A small greasy patch ringed by charges and exposed loop backbone asks a binder to bury hydrocarbon while satisfying the polar groups around it. That is the problem at this site on the target, a YbgC/FadM family acyl-CoA thioesterase from Campylobacterales.

Target sequence: MQIRVYYEDTDTGGIVYHSNYLNFCERARSQAFFDKGLMPYLEDGHFVARKIIADYFKSAKLGDVLEVKTELTQMKAASFTLKQTVYKEDEKLFELEILLAHISFEGAPKKIDKETKELILSLF

Starting nanobody (VHH): QLQLVESGGGLVQAGGSMRLSCAASGTLRIAIMGWHRQAPGKQRELVAKIYDDDTIYDDSVKGRFTISRDNTKNTVYLQMNSLKVEDTAVYYCAAVTQYGPLKWYWGQGTQVTVSS

Structure prediction before any mutation:
Amino acid sequence: MQIRVYYEDTDTGGIVYHSNYLNFCERARSQAFFDKGLMPYLEDGHFVARKIIADYFKSAKLGDVLEVKTELTQMKAASFTLKQTVYKEDEKLFELEILLAHISFEGAPKKIDKETKELILSLF
Amino acid sequence: QLQLVESGGGLVQAGGSMRLSCAASGTLRIAIMGWHRQAPGKQRELVAKIYDDDTIYDDSVKGRFTISRDNTKNTVYLQMNSLKVEDTAVYYCAAVTQYGPLKWYWGQGTQVTVSS
């Protein structure tokens, strides 16, 4: 998924503010669902970020065109883990490891059914 | 609500062909339609699915089975060629609707029996 850096994404130093890389990654992983006409939540719950590991290598700046690549690295009974990497051309800028947990709307962990796990595997 | 009705199952000799049909009724738009199967004593598994201009097949049926969709009739088909005894299962139509929580809809299933 390609993303252009706009003024709203930058800080006073003219570079992308560190938290906005997480927003770019969220857009990319949600877009995988939207591209198939799907919503990224279930009838009985939604996905919540439970753990995030972020590595910052180099900065992006206003006007840059970034590529976000997403791969699924682990599928569990009630969660899955993605590795999301942000590039400018061939240069790696940012890497995210994110654990997404299926949580009921009442706040409890909830298993992901087999067919939904298979679908998620096919999106990434 | 969305209802799925399968037809076309039955008994066939190994090496033969069979076509399954699944008609969807209701006003909901559909993002994904597909076929799953459950052999005796096994878990239900994906056979094939279709969404927009893309198709996915389980490796065990690639080259033998073809999924297709008639959007004017809201119907999905599974053409099964070169049938093997191990294809014997109950075949279920499955669908996921567009816009709204991701939810699976299932048909009642149709038996396919492949005899040697």

All structures here are modeled, and their effects on binding are computed estimates that no experiment has tested. Residues are numbered sequentially along each chain, not by an antibody scheme.

In the starting design, the binder's CDR3 lies along the target loop from Gly37 to Glu43 and sets Leu102 against target Phe33, Leu42 and Leu119. Around it, binder Arg44, Asp54 and Lys103 form salt bridges with target Glu115, Lys36 and Glu43, respectively. Each mutant is made from, and compared with, the best design so far, called the baseline.

Following L102I, the nanobody is predicted to bind the target more strongly. This CDR3 residue still meets target Phe33, Leu42 and Leu119 and keeps its backbone hydrogen bond to Tyr41, while adding one to the backbone of Glu43. Branching nearer the main chain may favor an extended shape that pairs with the target loop. The mutant becomes the baseline.

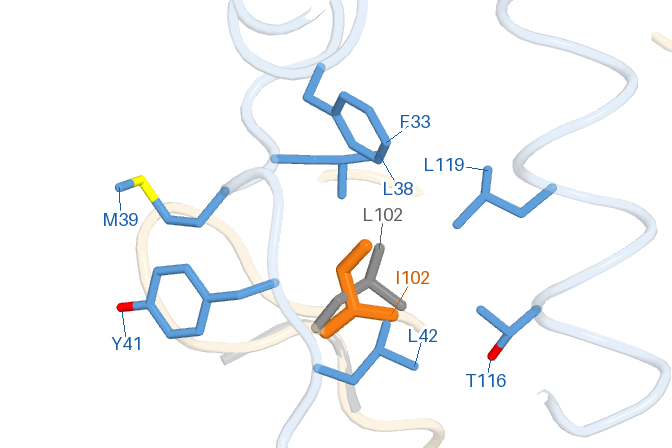
L102I, with the old side chain in gray, the new one in orange and target residues, including Phe33, Leu42 and Leu119, in blue. In every panel, a dashed line is a polar contact in that particular model; the discussion ignores those that don't recur across predictions.

Flagging Y99N with P101V: probably far looser than the baseline in the models. In CDR3, Asn99 keeps the backbone hydrogen bond to target Gly37 but loses tyrosine's packing there, and Val101 loses proline's contact with target Leu42. Despite new contacts with target Leu38 and Met39, binder Ile102 gives up its backbone bonds to Tyr41 and Glu43. The loop appears to shift, though neither replacement alone can be blamed, and both are dropped.

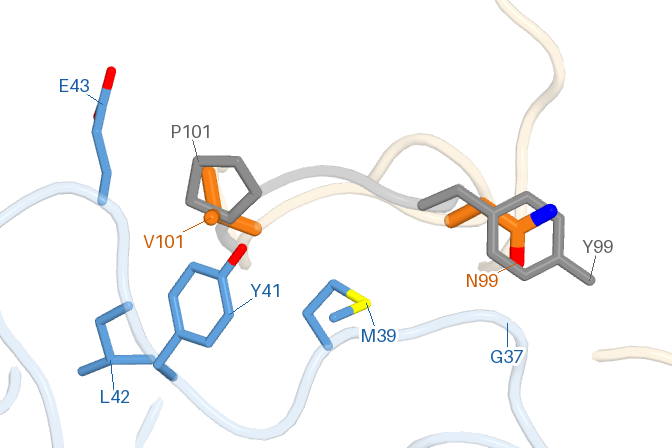
Y99N and P101V beside target Gly37, Met39, Tyr41, Leu42 and Glu43.

With I102V, the binder is expected to rank below the baseline. Valine preserves the backbone bonds and the contact with target Leu42 but no longer reaches Phe33 or Leu119. One carbon shorter, it probably leaves the hydrophobic patch underfilled, so Ile102 stays.

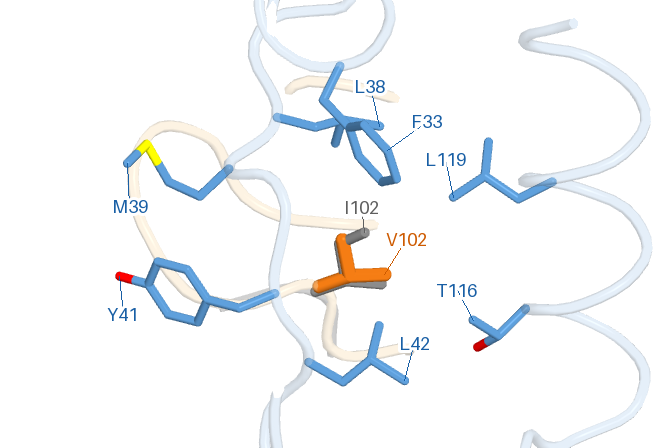
I102V among target Phe33, Leu42, Leu119 and their neighbors.

Following I56G and I102Y, predicted binding is greatly reduced. In the baseline, CDR2 Ile56 only grazes target Ser122, whereas Ile102 occupies the hydrophobic patch. The mutant cannot be placed reliably on the target, so its contacts are unknown. Tyrosine could crowd the patch and glycine could loosen CDR2, but this pair cannot separate those effects. Neither is kept.

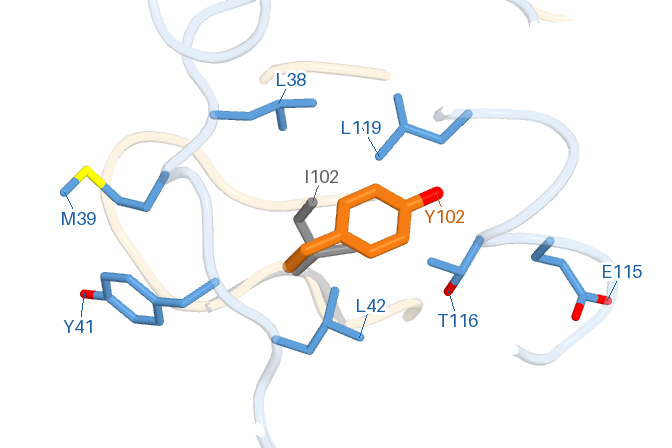
I102Y in the double mutant, with target Leu38, Tyr41, Leu42 and Leu119.

Note on W104L: it sharply weakens predicted affinity. Trp104 in CDR3 rests against target Glu115 and Leu119 and hydrogen-bonds to Thr116; with leucine, no dependable bound arrangement emerges. Leucine has neither the broad face of the indole nor its NH donor, and either loss could matter. Trp104 is retained.

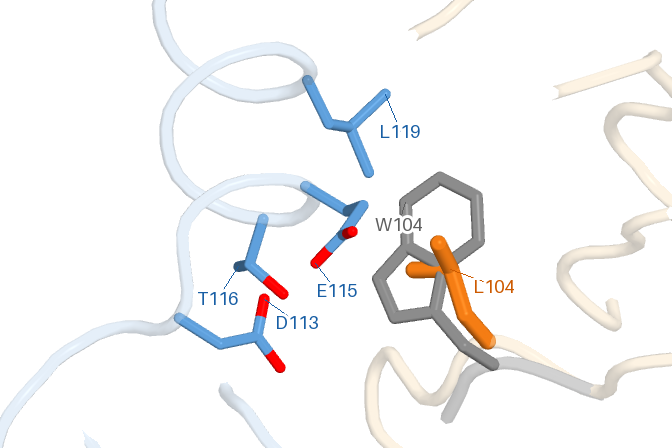
W104L near target Asp113, Glu115, Thr116 and Leu119.

Following I102Y alone, the nanobody is predicted to bind far more weakly. Isoleucine's fit against target Phe33, Leu42 and Leu119 again gives way to an uncertain placement. Tyrosine is therefore enough to cause a large loss without any change at binder position 56, probably because its rigid, polar-tipped ring does not suit the patch. The baseline stands.

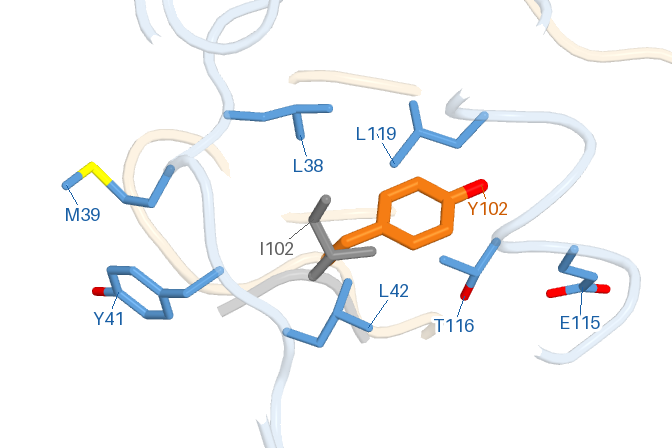
I102Y alone, with target Leu38, Leu42, Thr116 and Leu119.

Flagging D54S: probably indistinguishable from the baseline in modeled binding. Asp54 in CDR2 forms a salt bridge with target Lys36, which serine only brushes. An exposed ion pair may gain little over the same charges solvated by water, which would explain the tolerance. Asp54 stays in place.

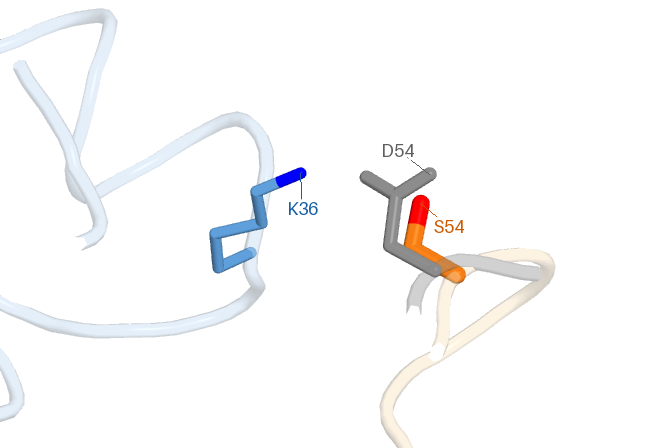
D54S opposite target Lys36.

With P101L, the binder is expected to rank far below the baseline. Pro101 nestles against target Tyr41, Leu42 and Glu43, while the leucine mutant has no trustworthy position on the target. Proline's ring plausibly supplies both a compact contact and a restrained CDR3 backbone, a reading consistent with the earlier mutant containing Val101. Proline is kept.

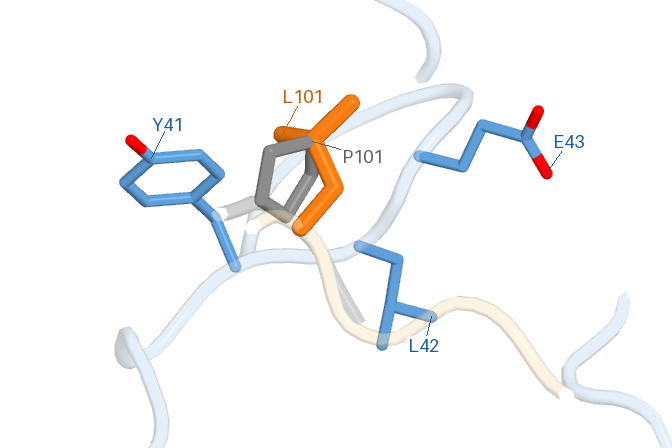
P101L against target Tyr41, Leu42 and Glu43.

Following G100L, computed binding is greatly reduced. Gly100 in CDR3 makes only glancing contact with target Met39 and Tyr41, yet the mutant cannot be docked with confidence. Glycine may matter for the room it leaves or for backbone angles that other residues adopt poorly. The replacement is discarded.

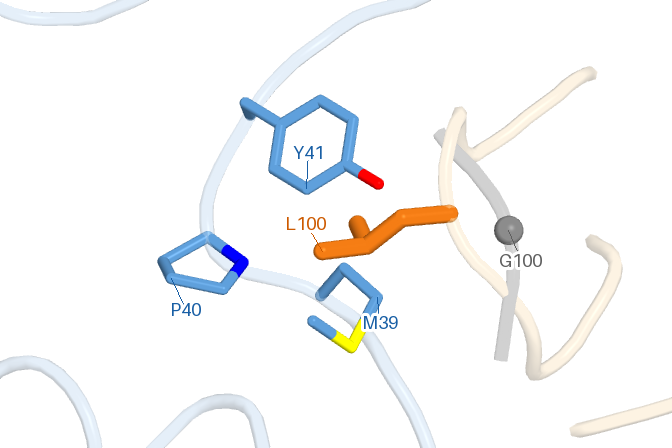
G100L laid onto the earlier design's pose, beside target Met39, Pro40 and Tyr41.

Note on Q98R: it improves predicted affinity. Gln98 in CDR3 scarcely reaches target Gly37, whereas arginine lies against it, although binder Ala31 loses contact with target Leu38. No new salt bridge appears, so the benefit may come from the longer side chain covering exposed loop backbone. Arg98 joins Ile102 in the baseline.

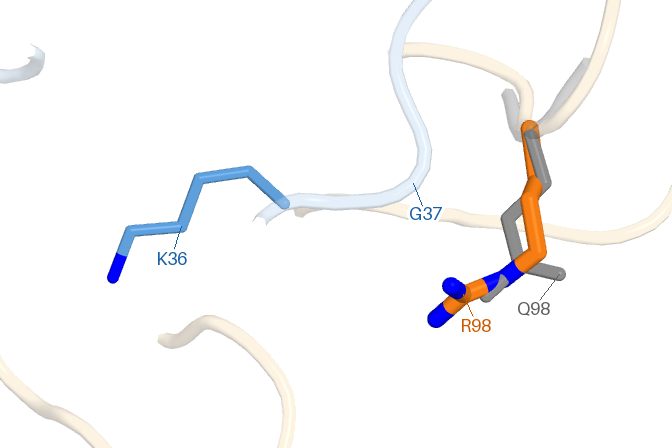
Q98R beside target Lys36 and Gly37.

Following R98V, the nanobody is predicted to bind more weakly. Arginine's packing against target Gly37 dwindles to a marginal touch, much like that of glutamine. This supports the idea that reach matters at this position, and Arg98 is retained.

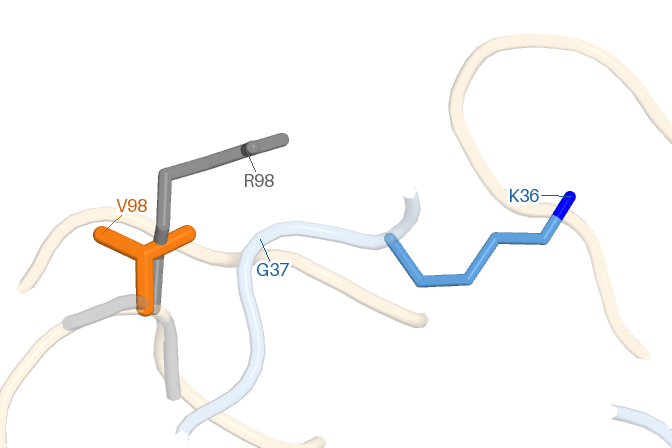
R98V beside target Lys36 and Gly37.

Flagging Y99H: predicted binding is probably level with the baseline. Tyr99 has a backbone hydrogen bond to target Gly37, while histidine only skims Gly37 and Met39, and binder Arg98 also loses its packing on Gly37. The contacts do not explain why these losses cost so little, which cautions against crediting Gly37 alone for arginine's benefit. Tyr99 stays.

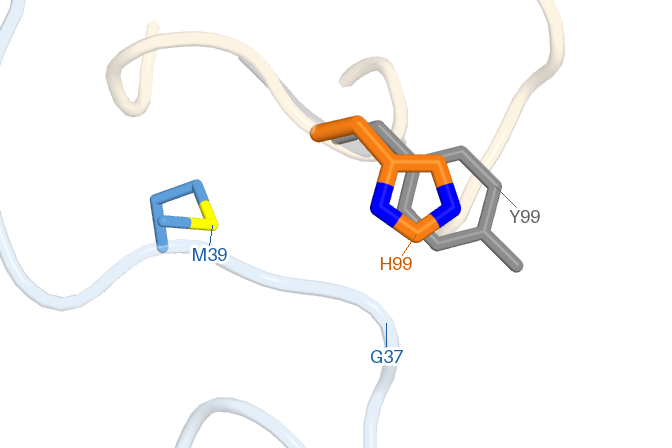
Y99H near target Gly37 and Met39.

With I56T and I102L, the binder is expected to rank above the baseline. Thr56 makes no persistent contact where isoleucine grazed target Ser122. Leu102 adds target Leu38 to Phe33, Leu42 and Leu119 but gives up the backbone bond to Glu43. Elsewhere, binder Ala31 meets target Gly37, binder Gln43 meets target Lys114, and binder Tyr51 hydrogen-bonds to the backbone of target Asp35. Isoleucine beat leucine when compared alone, so the gain may reflect an indirect effect of Thr56 or the new setting with Arg98. Neither replacement is isolated here, and both are carried forward.

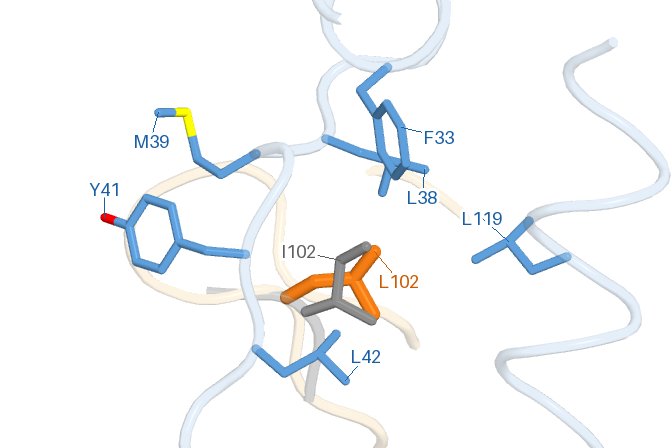
I102L among target Phe33, Leu38, Leu42 and Leu119.

Following G100E, predicted binding is reduced. Glutamate keeps glycine's faint contact with target Met39 but not with Tyr41. CDR3 gains backbone bonds to target Gly37 and Glu43, while binder Ala31 and Tyr51 lose their packing on Gly37 and binder Gln43 leaves target Lys114. As with leucine, a side chain here seems to disturb how the binder sits, and the added hydrogen bonds do not compensate. Gly100 remains.

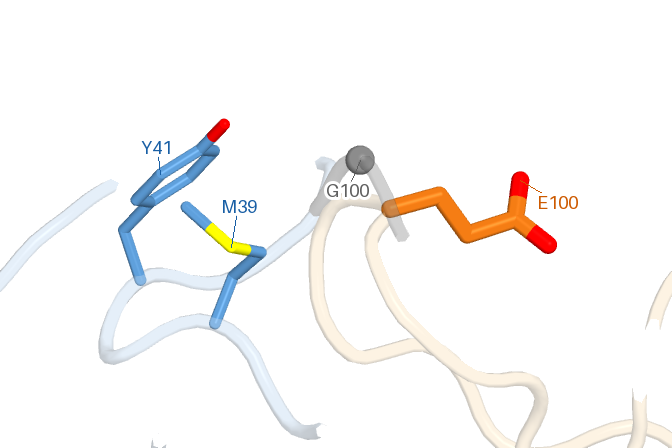
G100E beside target Met39 and Tyr41.

Note on D54E with K103Y: together they sharply weaken predicted affinity. Glu54 preserves the salt bridge to target Lys36, whereas Tyr103 in CDR3 still lies against target Glu43 but cannot pair with its charge. Contacts with target Gly37, Leu38 and Lys114 also lapse, though binder Ile32 gains one with Leu119. The lost Glu43 bridge is the likelier cause, but no single mutant confirms it. Both replacements are dropped.

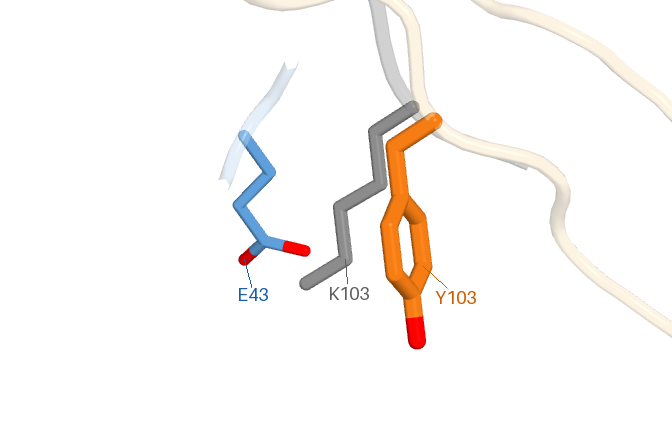
K103Y opposite target Glu43.

Following I32N and Y51F, the nanobody is predicted to bind far more weakly. In CDR1, polar Asn32 loses isoleucine's hold on target Leu38. In CDR2, Phe51 lacks the hydroxyl to bond with the backbone of target Asp35 and retains packing only against Lys36. Binder Pro101 and Leu102 also lose target Leu42 and Leu38, respectively, suggesting that the disturbance spreads into CDR3. Either replacement could be responsible, and neither is kept.

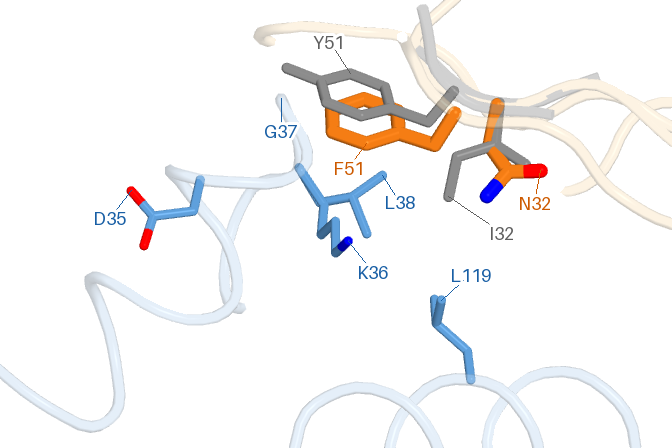
I32N and Y51F with target Asp35, Lys36, Gly37, Leu38 and Leu119.

Flagging A31Y: probably far looser than the baseline, as modeled. Ala31 in CDR1 sits against target Gly37, while tyrosine lies on Lys36 and Leu38. CDR3 gains hydrogen bonds to the target backbone, but binder Ile32, Gln43 and Lys49 lose target Leu38, Lys114 and Ser122, respectively. The large ring may tilt the nanobody, making local contacts at the expense of others across the interface. Ala31 stays.

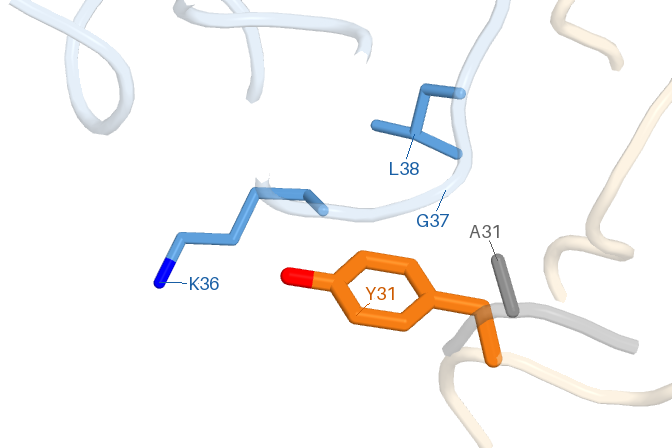
A31Y beside target Lys36, Gly37 and Leu38.

With I32L, the binder is expected to rank below the baseline. Leucine trades isoleucine's packing against target Leu38 for a faint touch on Leu119, and the contacts of binder Ala31 and Tyr51 with target Gly37 lapse, as does that of Gln43 with target Lys114. Since the two side chains are isomers, shape probably matters more here than hydrophobicity alone. Ile32 is retained.

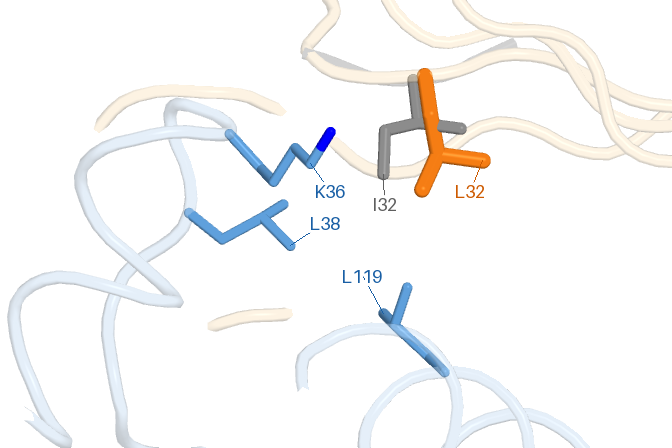
I32L near target Lys36, Leu38 and Leu119.

The best design overall is the baseline established by I56T with I102L. Position 102 has returned to leucine, so it differs from the start only by I56T and Q98R. It is predicted to bind far better than the starting nanobody, and its interface is modeled with confidence.

Final sequence: QLQLVESGGGLVQAGGSMRLSCAASGTLRIAIMGWHRQAPGKQRELVAKIYDDDTTYDDSVKGRFTISRDNTKNTVYLQMNSLKVEDTAVYYCAAVTRYGPLKWYWGQGTQVTVSS

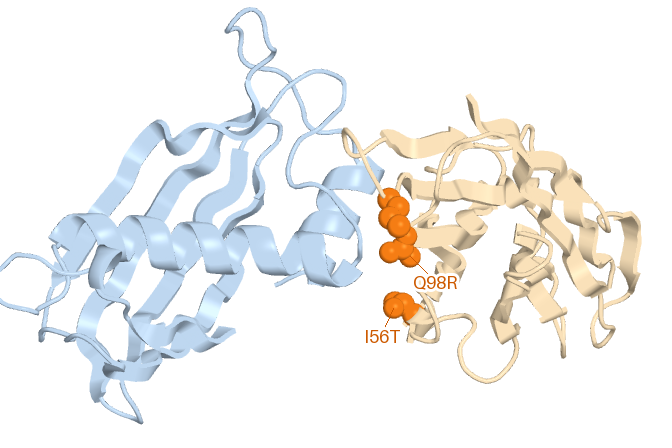
The final complex, with the target in pale blue, the binder in pale orange and the side chains changed by I56T and Q98R as orange spheres.

The predictions favor a binder whose CDR3 carries the interface through positions 100 to 104. Position 102 needs leucine or isoleucine to cover target Phe33, Leu42 and Leu119 while its backbone pairs with Tyr41. Glycine at 100 and proline at 101 appear to shape the approach, and tryptophan at 104 supplies a broad face with a hydrogen bond to target Thr116. Lysine at 103 is the safer partner for target Glu43, although that evidence comes from a double mutant.

Around this core, the models favor long Arg98, small Ala31 and branched Ile32 near target Gly37 and Leu38. Binder Tyr51 and Thr56 are worth keeping, though each is supported only by paired replacements, while position 54 tolerates serine and position 99 histidine. The changes to avoid are added bulk at 31 or 100, valine or tyrosine at 102, and leucine at 32, 101 or 104. Extra hydrogen bonds do not appear to repay a loss of close fit against this site.